# A helical minibinder against a winged helix-turn-helix regulator

The target was a winged helix-turn-helix transcriptional regulator from Rhizobiaceae, or possibly one domain of it. Its binding site was largely helical, a stretch of aliphatic side chains bordered by polar and charged ones.

Target sequence: MTNNVVNIAENNKNARRLISIIEEFRKLDPEIQAQTITLFLLVVARPGITMKELVQQTGLASSSVSRNISALGERHRNGEPGHGLVRAYEDPQDRRTKRVDVTAQGRRVYETLITILAGGRPE

Starting binder, 65 residues: SDEEFDEFVGFLRLLVELAPSYWDYERARERGEDVGEAEERFQRALERALRMFENFLAEAERRRS

Backbone model:
């Protein structure tokens, strides 16, 4: 029996691109959640975005944003190394403001995604 | 630009829906389980994401001229 969604995913170029992007995140972390993907991509889109802006854009609790940014960066809460894709820091002119930038490794991940979107290597 | 960021945020919301539906479908298929509802959710999410992605590409093309 032919599966329509399988045919779309295999034969539609744009569908393949979207699925390949999702698979790239799963290679990074097999248990990655969609909200973590969203936070990473928001930081890439606006390097230096504040924690408050991330809370506003996602609607997540601030503690959840903080945990996800930590996991994307230096450390998971359980002491495991983070993914090293972002870096949080205090604004030098206002220490109450925390901002998030992309690391070199984060830029390489993003460039892989852009290559997929531009019709390059699907995996 | 702010317009490009807003469009990108909209696209991200589709990824939030698509990723779990794809992972649920893939898991059921690999286990040989009934894919029924998981397949329907994945298909709806994929079709919606495709429409938004193609519209995003078309809009980006128009802005270049």
């Amino acid at each position: 029996m032919t599966n329509n969604v399988v045919n779309i995913a295999e034969n539609n170029k744009n569908a393949r691109r979207l699925i390949s992007i999702i698979e790239e995140f799963r290679k990074l972390d097999p248990e990655i959640q969609a909200q973590t993907i969203t936070l990473f991509l928001l930081v890439v889109a606006r390097p230096g975005i504040t924690m408050k802006e991330l809370v506003q854009q996602t609607g997540l609790a601030s503690s959840s944003v903080s945990r996800n940014i930590s996991a994307l960066g230096e450390r998971h809460r359980n002491g495991e190394p983070g993914h090293g894709l972002v870096r949080a820091y205090e604004d030098p002119q206002d220490r109450r403001t925390k901002r998030v930038d992309v690391t070199a490794q984060g830029r390489r991940v993003y460039e892989t995604l852009i290559t997929i979107l531009a019709g390059g290597r699907p995996e | 630009s702010d317009e490009e960021f807003d469009e990108f945020v909209g696209f991200l919301r589709l990824l939030v829906e698509l990723a779990p539906s794809y992972w649920d479908y893939e898991r059921a298929r690999e286990r040989g389980e009934d894919v029924g509802e998981a397949e329907e959710r994945f298909q709806r999410a994929l079709e919606r994401a495709l429409r938004m992605f193609e519209n995003f590409l078309a809009e980006a093309e128009r802005r270049r001229s």

No experimental measurements were involved; all structures and binding effects were computational predictions.

The binder's first helix ran across the site, with Phe5, Phe8 and Leu12 on the target patch around Leu41, Leu42 and Ala45, and Leu15, Leu18, Ala19 and Trp23 around target Ile22. Its second helix lay along the target's N-terminal region, from Val5 to Leu18, and reached target Leu117. Each step mutated the parent, meaning the best design up to that point, and was judged against it.

## The C-terminal end of the second helix

Step 1 put alanine in place of binder Arg64, and the design was predicted to bind less tightly. The arginine had made no lasting contact with the target, and the variant could not be placed with confidence, so the contacts offered no explanation.

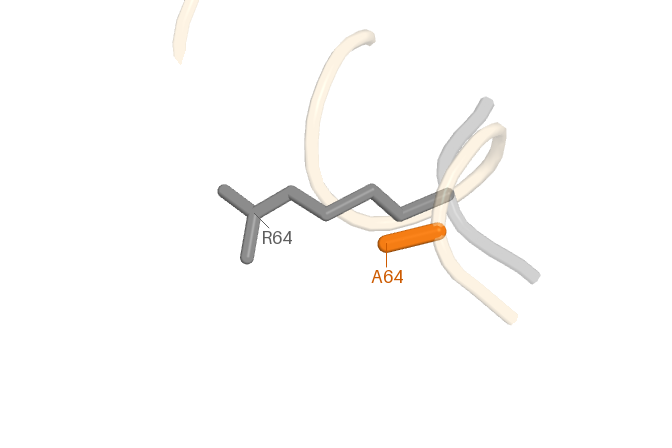
Alanine in place of binder Arg64, with the old side chain gray and the new one orange; target residues, blue in close-ups, were too distant to draw here. Only one of the repeated predictions is pictured each time, with dashes for its possible hydrogen bonds; only those that persist from model to model count as bonds in the text.

When tyrosine in place of binder Phe53 was modeled in step 2, the complex was strongly destabilized. The phenylalanine had rested against target Asn14, Arg17, Leu18 and Leu117. A hydroxyl can be costly to bury beside leucines, but the variant's binding geometry was too uncertain to support that reading.

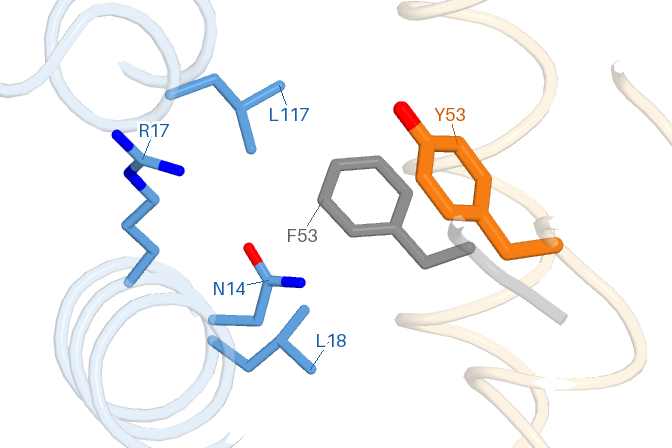
Tyrosine in place of binder Phe53, with target Asn14, Arg17, Leu18 and Leu117.

In step 3, the model suggested that arginine in place of binder Val16, together with tyrosine in place of Phe53, lowered affinity. Tyr53 kept the old ring's neighbors and hydrogen-bonded to the backbone of target Leu117, while position 16 shifted from target Ala34 to Thr38. Binder Phe5 and Leu12 each lost some packing, which may have outweighed the new bond. The starting design remained the parent.

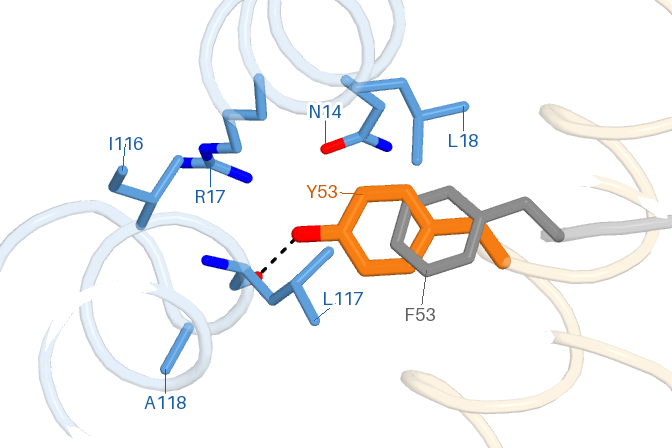
Tyrosine in place of binder Phe53, with target Asn14, Arg17, Leu18, Ile116, Leu117 and Ala118.

## The middle and far end of the first helix

The step 4 variant, with glutamate in place of binder Leu14 and arginine in place of Val16, was predicted to bind more tightly than the parent. Where valine had touched only target Ala34, arginine also reached Gln35 and Thr38 and hydrogen-bonded to the backbone of Thr58. A long side chain with a polar tip plausibly suited this partly polar edge. Position 14 made no stable target contact before or after, though the two effects were not separated. Both mutations were carried forward.

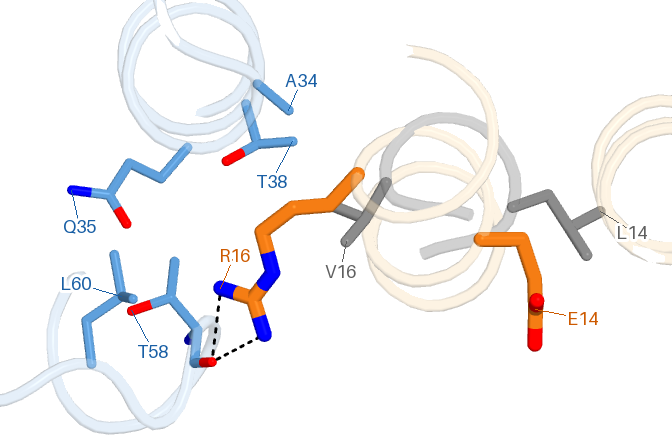
Arginine in place of binder Val16 and glutamate in place of Leu14, with target Ala34, Gln35, Thr38, Thr58 and Leu60.

Following step 5, arginine in place of binder Glu30, the design was expected to bind about as tightly as the parent. Neither side chain engaged the target consistently, which probably explained why reversing the charge mattered so little. The mutation was not kept.

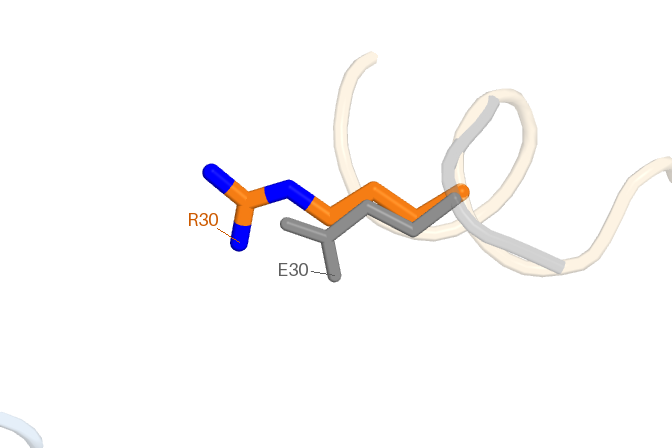
Arginine in place of binder Glu30, with no target residue near enough to draw.

When step 6 modeled tyrosine in place of binder Trp23, the complex was greatly destabilized. The indole had lain against target Ile22, Arg26 and Ile37, and tyrosine no longer reached Ile37. Binder Gln43 also lost its hold on target Asn3 and Asn4. A smaller ring with a polar tip seemed a poor match for this isoleucine-lined surface.

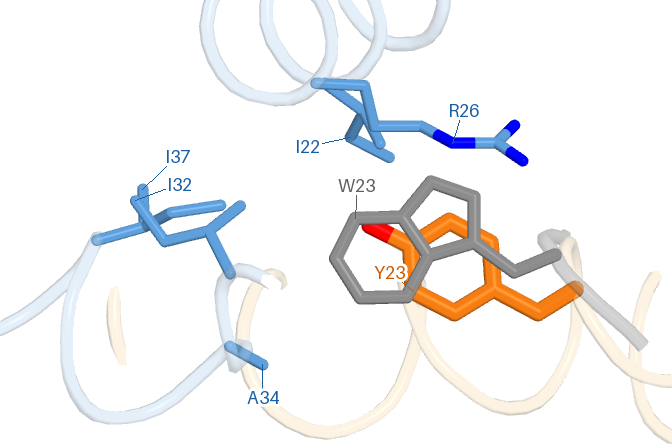
Tyrosine in place of binder Trp23, with target Ile22, Arg26, Ile32, Ala34 and Ile37.

Step 7 combined phenylalanine in place of binder Trp23 with tyrosine in place of Phe53, leaving predicted affinity far lower. Phe23 also fell short of target Ile37, and binder Phe5 and Arg13 both let go of target Gln57. Hydrogen bonds from Tyr53 to the backbone of target Ile116 and Leu117 evidently did not compensate. Neither mutation could be blamed alone.

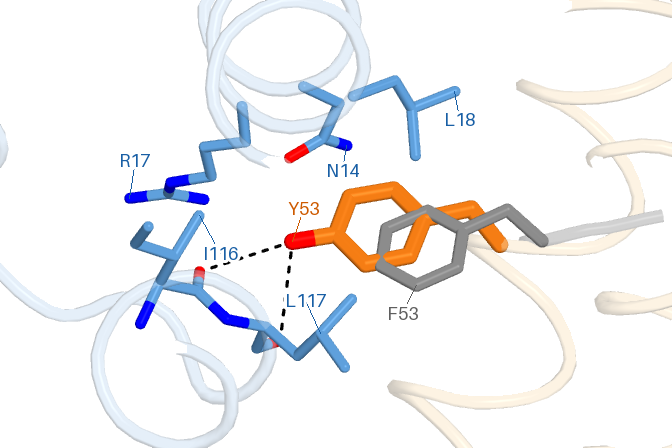
Tyrosine in place of binder Phe53, with target Asn14, Arg17, Leu18, Ile116 and Leu117.

The step 8 variant, glutamine in place of binder Pro20, was computed to bind more tightly. Both residues only grazed target Ala34, so the benefit was probably indirect: proline strains a helix, and removing it may have let its neighbors settle. Binder Trp23 gained target Gln33 and Ala34, and binder Leu18 gained target Ile19, although some contacts went, including the bond from binder Arg16 to target Thr58. This design became the parent.

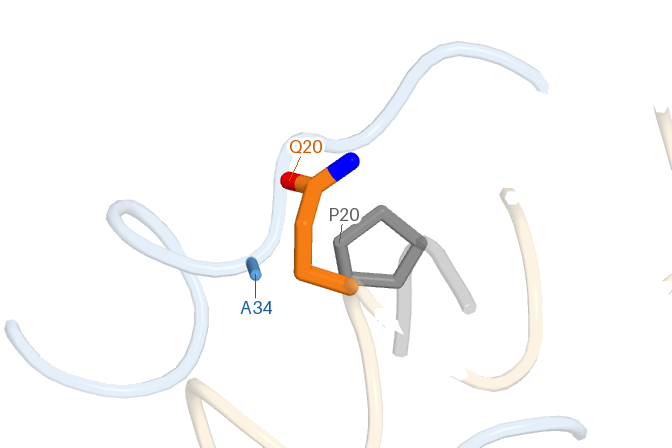
Glutamine in place of binder Pro20, with target Ala34.

With phenylalanine in place of Trp23 in step 9, the binder was predicted to hold the target about as tightly as its new parent. The ring kept target Ile22 and Arg26 but gave up Ile32, Gln33, Ala34 and Ile37. Gains nearby may have balanced this, as binder Arg16 recovered its backbone bond and binder Ala19 met target Ala34. Tryptophan stayed.

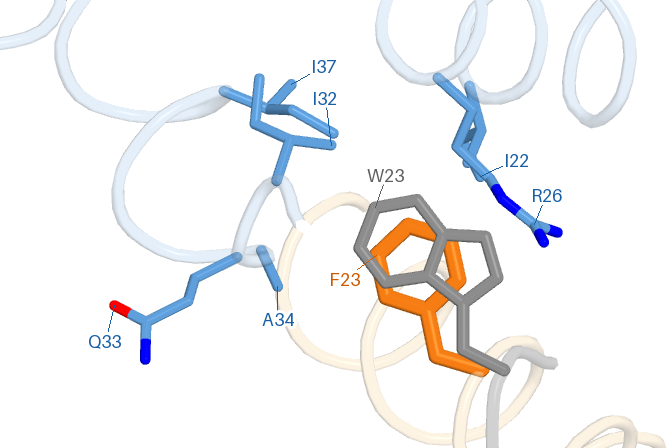
Phenylalanine in place of binder Trp23, with target Ile22, Arg26, Ile32, Gln33, Ala34 and Ile37.

## The ends of the helices

Step 10 modeled glutamate in place of binder Asp2 and tyrosine in place of Phe53, and the complex was essentially unaffected. Glu2 preserved the salt bridge to target Arg46, and Tyr53 sat on target Asn14, Leu18 and Leu117 just as phenylalanine had. The earlier cost of this tyrosine therefore seemed to depend on the surrounding sequence. Neither mutation was retained.

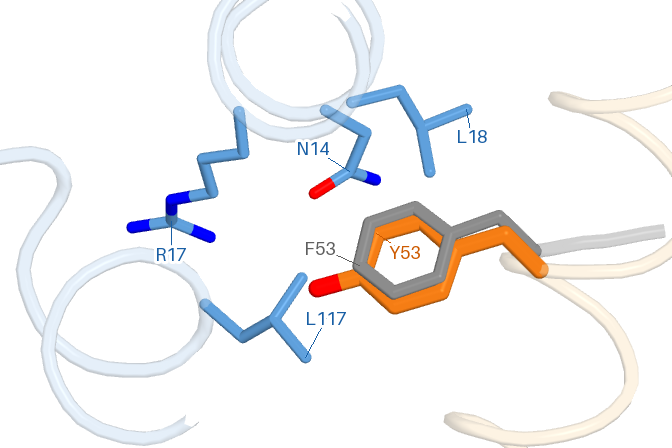
Tyrosine in place of binder Phe53, with target Asn14, Arg17, Leu18 and Leu117.

In step 11, the model suggested that arginine in place of binder Glu30 left affinity about where it was. The position again had no persistent partner, and a new contact between binder Ala19 and target Ala34 brought no evident benefit. The parent was unchanged.

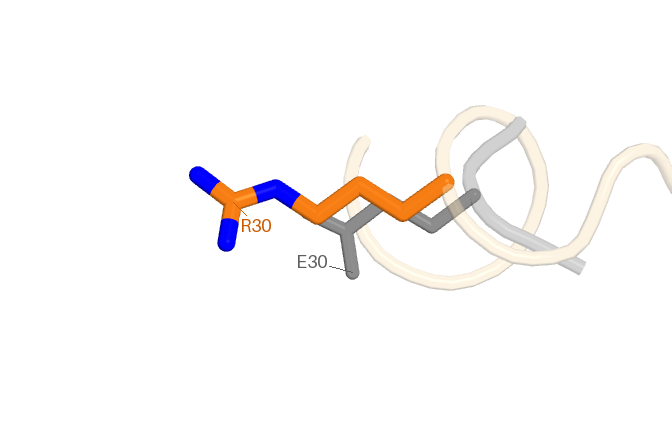
Arginine in place of binder Glu30, with no target residue within drawing range.

## The Ile22 patch and the target's N-terminal segment

The step 12 variant, carrying glutamate in place of binder Trp23 and asparagine in place of Gln43, was predicted to bind far less tightly. Glu23 abandoned the indole's packing and merely brushed target Arg26, while binder Leu15 came off target Ile22. Position 43 moved from target Val5 to Val6. A carboxylate facing isoleucines was a likely liability, even with an arginine nearby, but the asparagine's share was unknown.

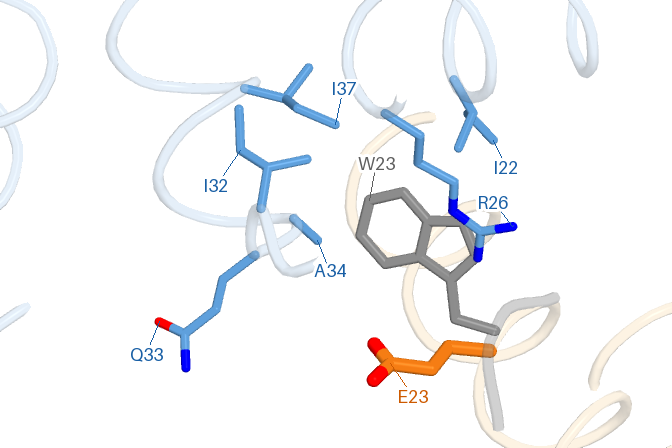
Glutamate in place of binder Trp23, with target Ile22, Arg26, Ile32, Gln33, Ala34 and Ile37.

Following step 13, lysine in place of binder Phe42, binding was expected to weaken. The phenyl ring had bridged target Val5 and Ile19, whereas lysine found no regular partner. Binder Glu39, Gln43 and Leu46 lost target Val5 as well, suggesting that the ring had helped hold the target's N-terminal segment against the second helix.

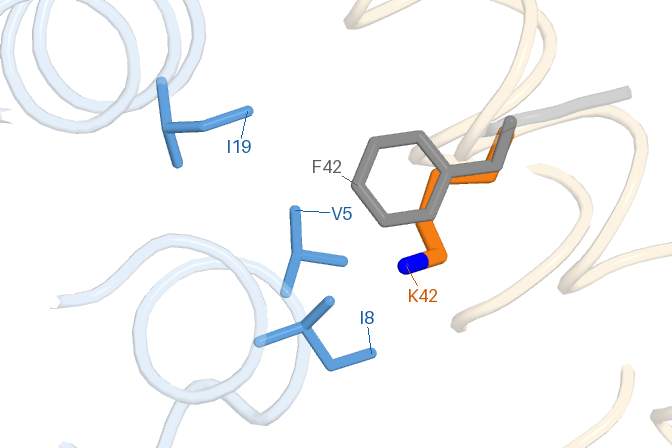
Lysine in place of binder Phe42, with target Val5, Ile8 and Ile19.

When phenylalanine in place of binder Trp23 and tyrosine in place of Phe53 were modeled in step 14, the complex was about as stable as the parent's. Phe23 now reached target Ile32 and Ile37 as well as Ile22 and Arg26, and Tyr53 kept the existing packing. This pair had been very costly in step 7, on a parent differing only at position 20, so Gln20 apparently made the binder more forgiving. The pair was not adopted.

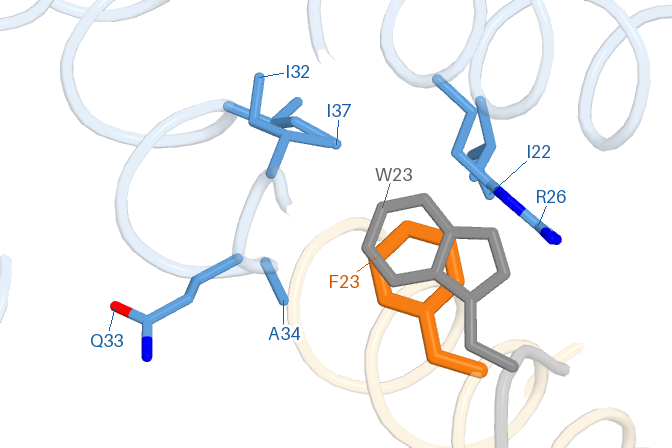
Phenylalanine in place of binder Trp23, with target Ile22, Arg26, Ile32, Gln33, Ala34 and Ile37.

In step 15, tyrosine in place of binder Trp23 left computed affinity lower than before. It touched target Ile22, Arg26, Ile32 and Ile37 and hydrogen-bonded to the Ile22 backbone, but lost Gln33 and Ala34. Since phenylalanine had been tolerated on this parent, the hydroxyl looked more at fault than ring size, perhaps costing more to desolvate than its bond repaid.

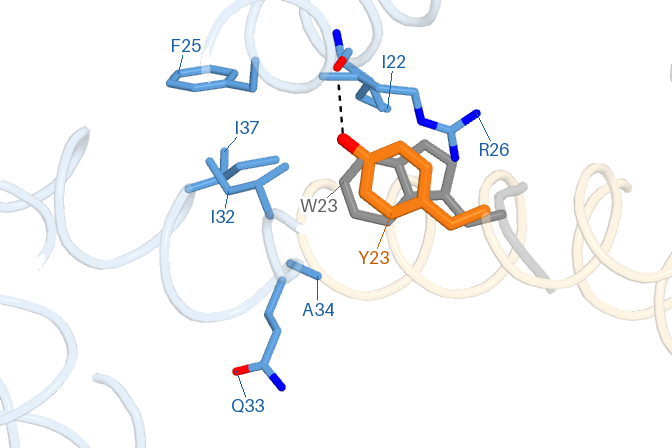
Tyrosine in place of binder Trp23, with target Ile22, Phe25, Arg26, Ile32, Gln33, Ala34 and Ile37.

## The polar edge at target Gln35 and Gln57

The step 16 variant, asparagine in place of binder Arg13, was predicted to bind less tightly. Arginine had hydrogen-bonded to the backbone of target Gln57, which asparagine scarcely reached, presumably because it was too short. Across the interface, binder Leu46 also slipped off target Val5 and Ala9.

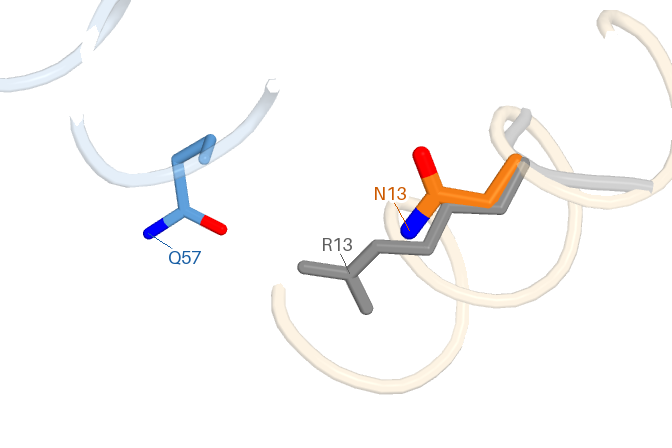
Asparagine in place of binder Arg13, with target Gln57.

After step 17 put isoleucine in place of binder Arg16 and tyrosine in place of Glu39, the design was expected to bind much less tightly. Ile16 kept target Ala34 but traded Gln35 for Thr38. Tyr39 lost the glutamate's contact with target Val5, and binder Gln43 and Leu46 left that valine too. The result fitted a preference for a long polar residue at position 16, without isolating it.

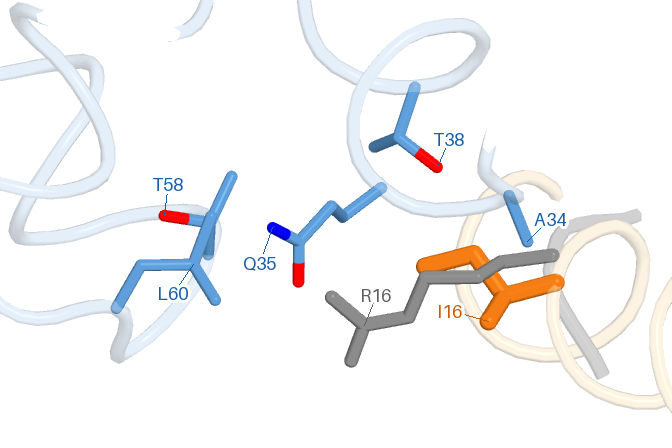
Isoleucine in place of binder Arg16, with target Ala34, Gln35, Thr38, Thr58 and Leu60.

## The second helix opposite target Val5

When phenylalanine in place of binder Glu39 was modeled in step 18, the stability of the complex hardly changed. The ring did not maintain the contact with target Val5, so that contact seemed dispensable. This pointed toward position 16 as the trouble in step 17, though phenylalanine was an imperfect stand-in for tyrosine. Glu39 stayed.

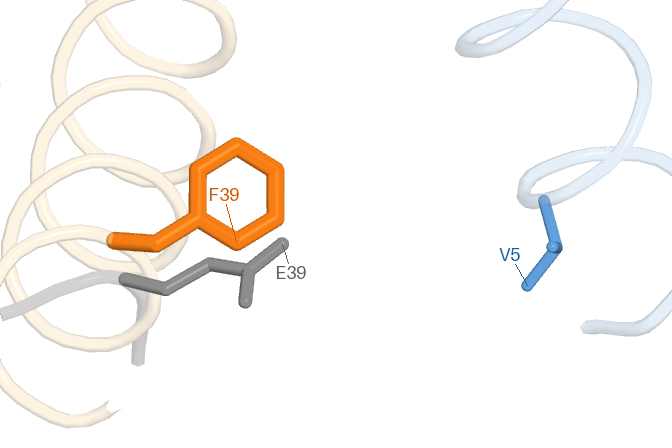
Phenylalanine in place of binder Glu39, with target Val5.

In step 19, the model suggested that lysine in place of binder Leu46 lowered affinity. Leucine had nestled among target Val5, Ile8, Ala9 and Ala15, and lysine retained only Ala15. Binder Glu39, Phe42 and Gln43 all parted from target Val5. As at position 42, a charge appeared to loosen a nonpolar cluster.

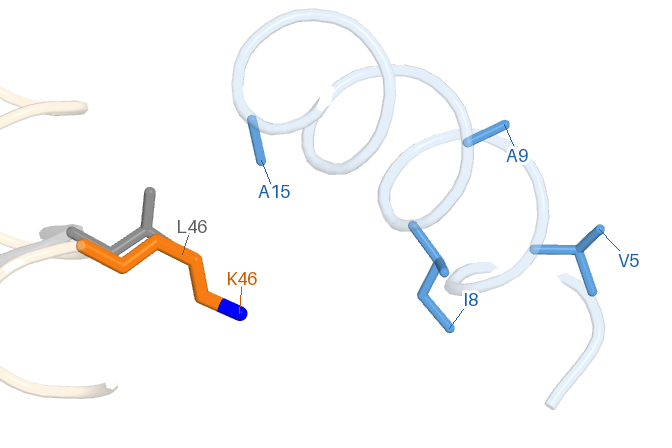
Lysine in place of binder Leu46, with target Val5, Ile8, Ala9 and Ala15.

## The interface as a whole

The best design came from step 8, with glutamate in place of Leu14, arginine in place of Val16 and glutamine in place of Pro20. It was predicted to bind far better than the starting binder, and its interface was modeled with confidence.

Final binder: SDEEFDEFVGFLRELRELAQSYWDYERARERGEDVGEAEERFQRALERALRMFENFLAEAERRRS

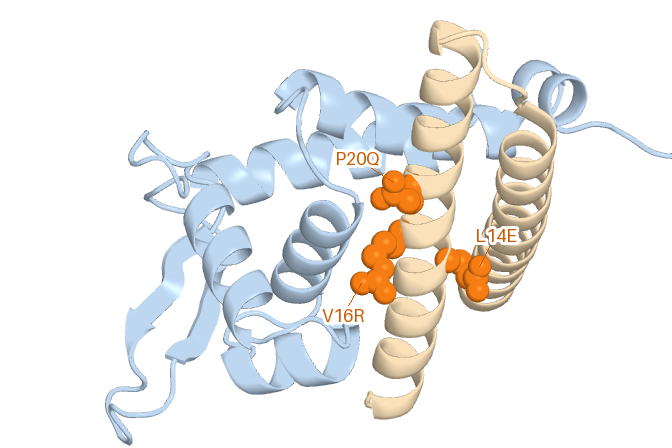
The whole final complex, with the target pale blue, the binder pale orange and the side chains that differ from the start as orange spheres.

The predictions favored a nonpolar core spread over both binder helices. Position 23 called for tryptophan against target Ile22, Ile32 and Ile37, with phenylalanine acceptable once Pro20 was gone. Binder Phe42 and Leu46 supplied hydrophobic bulk around target Val5, and phenylalanine was the safer ring at position 53, beside target Leu18 and Leu117. Binder Phe5, Phe8, Leu12, Leu15, Leu18 and Leu50 added further packing but were never varied.

At the edges, the predictions favored long polar side chains: Arg13 reaching the backbone of target Gln57, and Arg16, introduced together with Glu14, lying over target Ala34 and Gln35. Either acid at position 2 paired with target Arg46, and positions 30 and 39 showed some latitude. The choices to avoid, on these predictions, were proline at position 20, a short side chain at 13, lysine at 42 or 46, and a hydroxyl or probably a carboxylate at 23.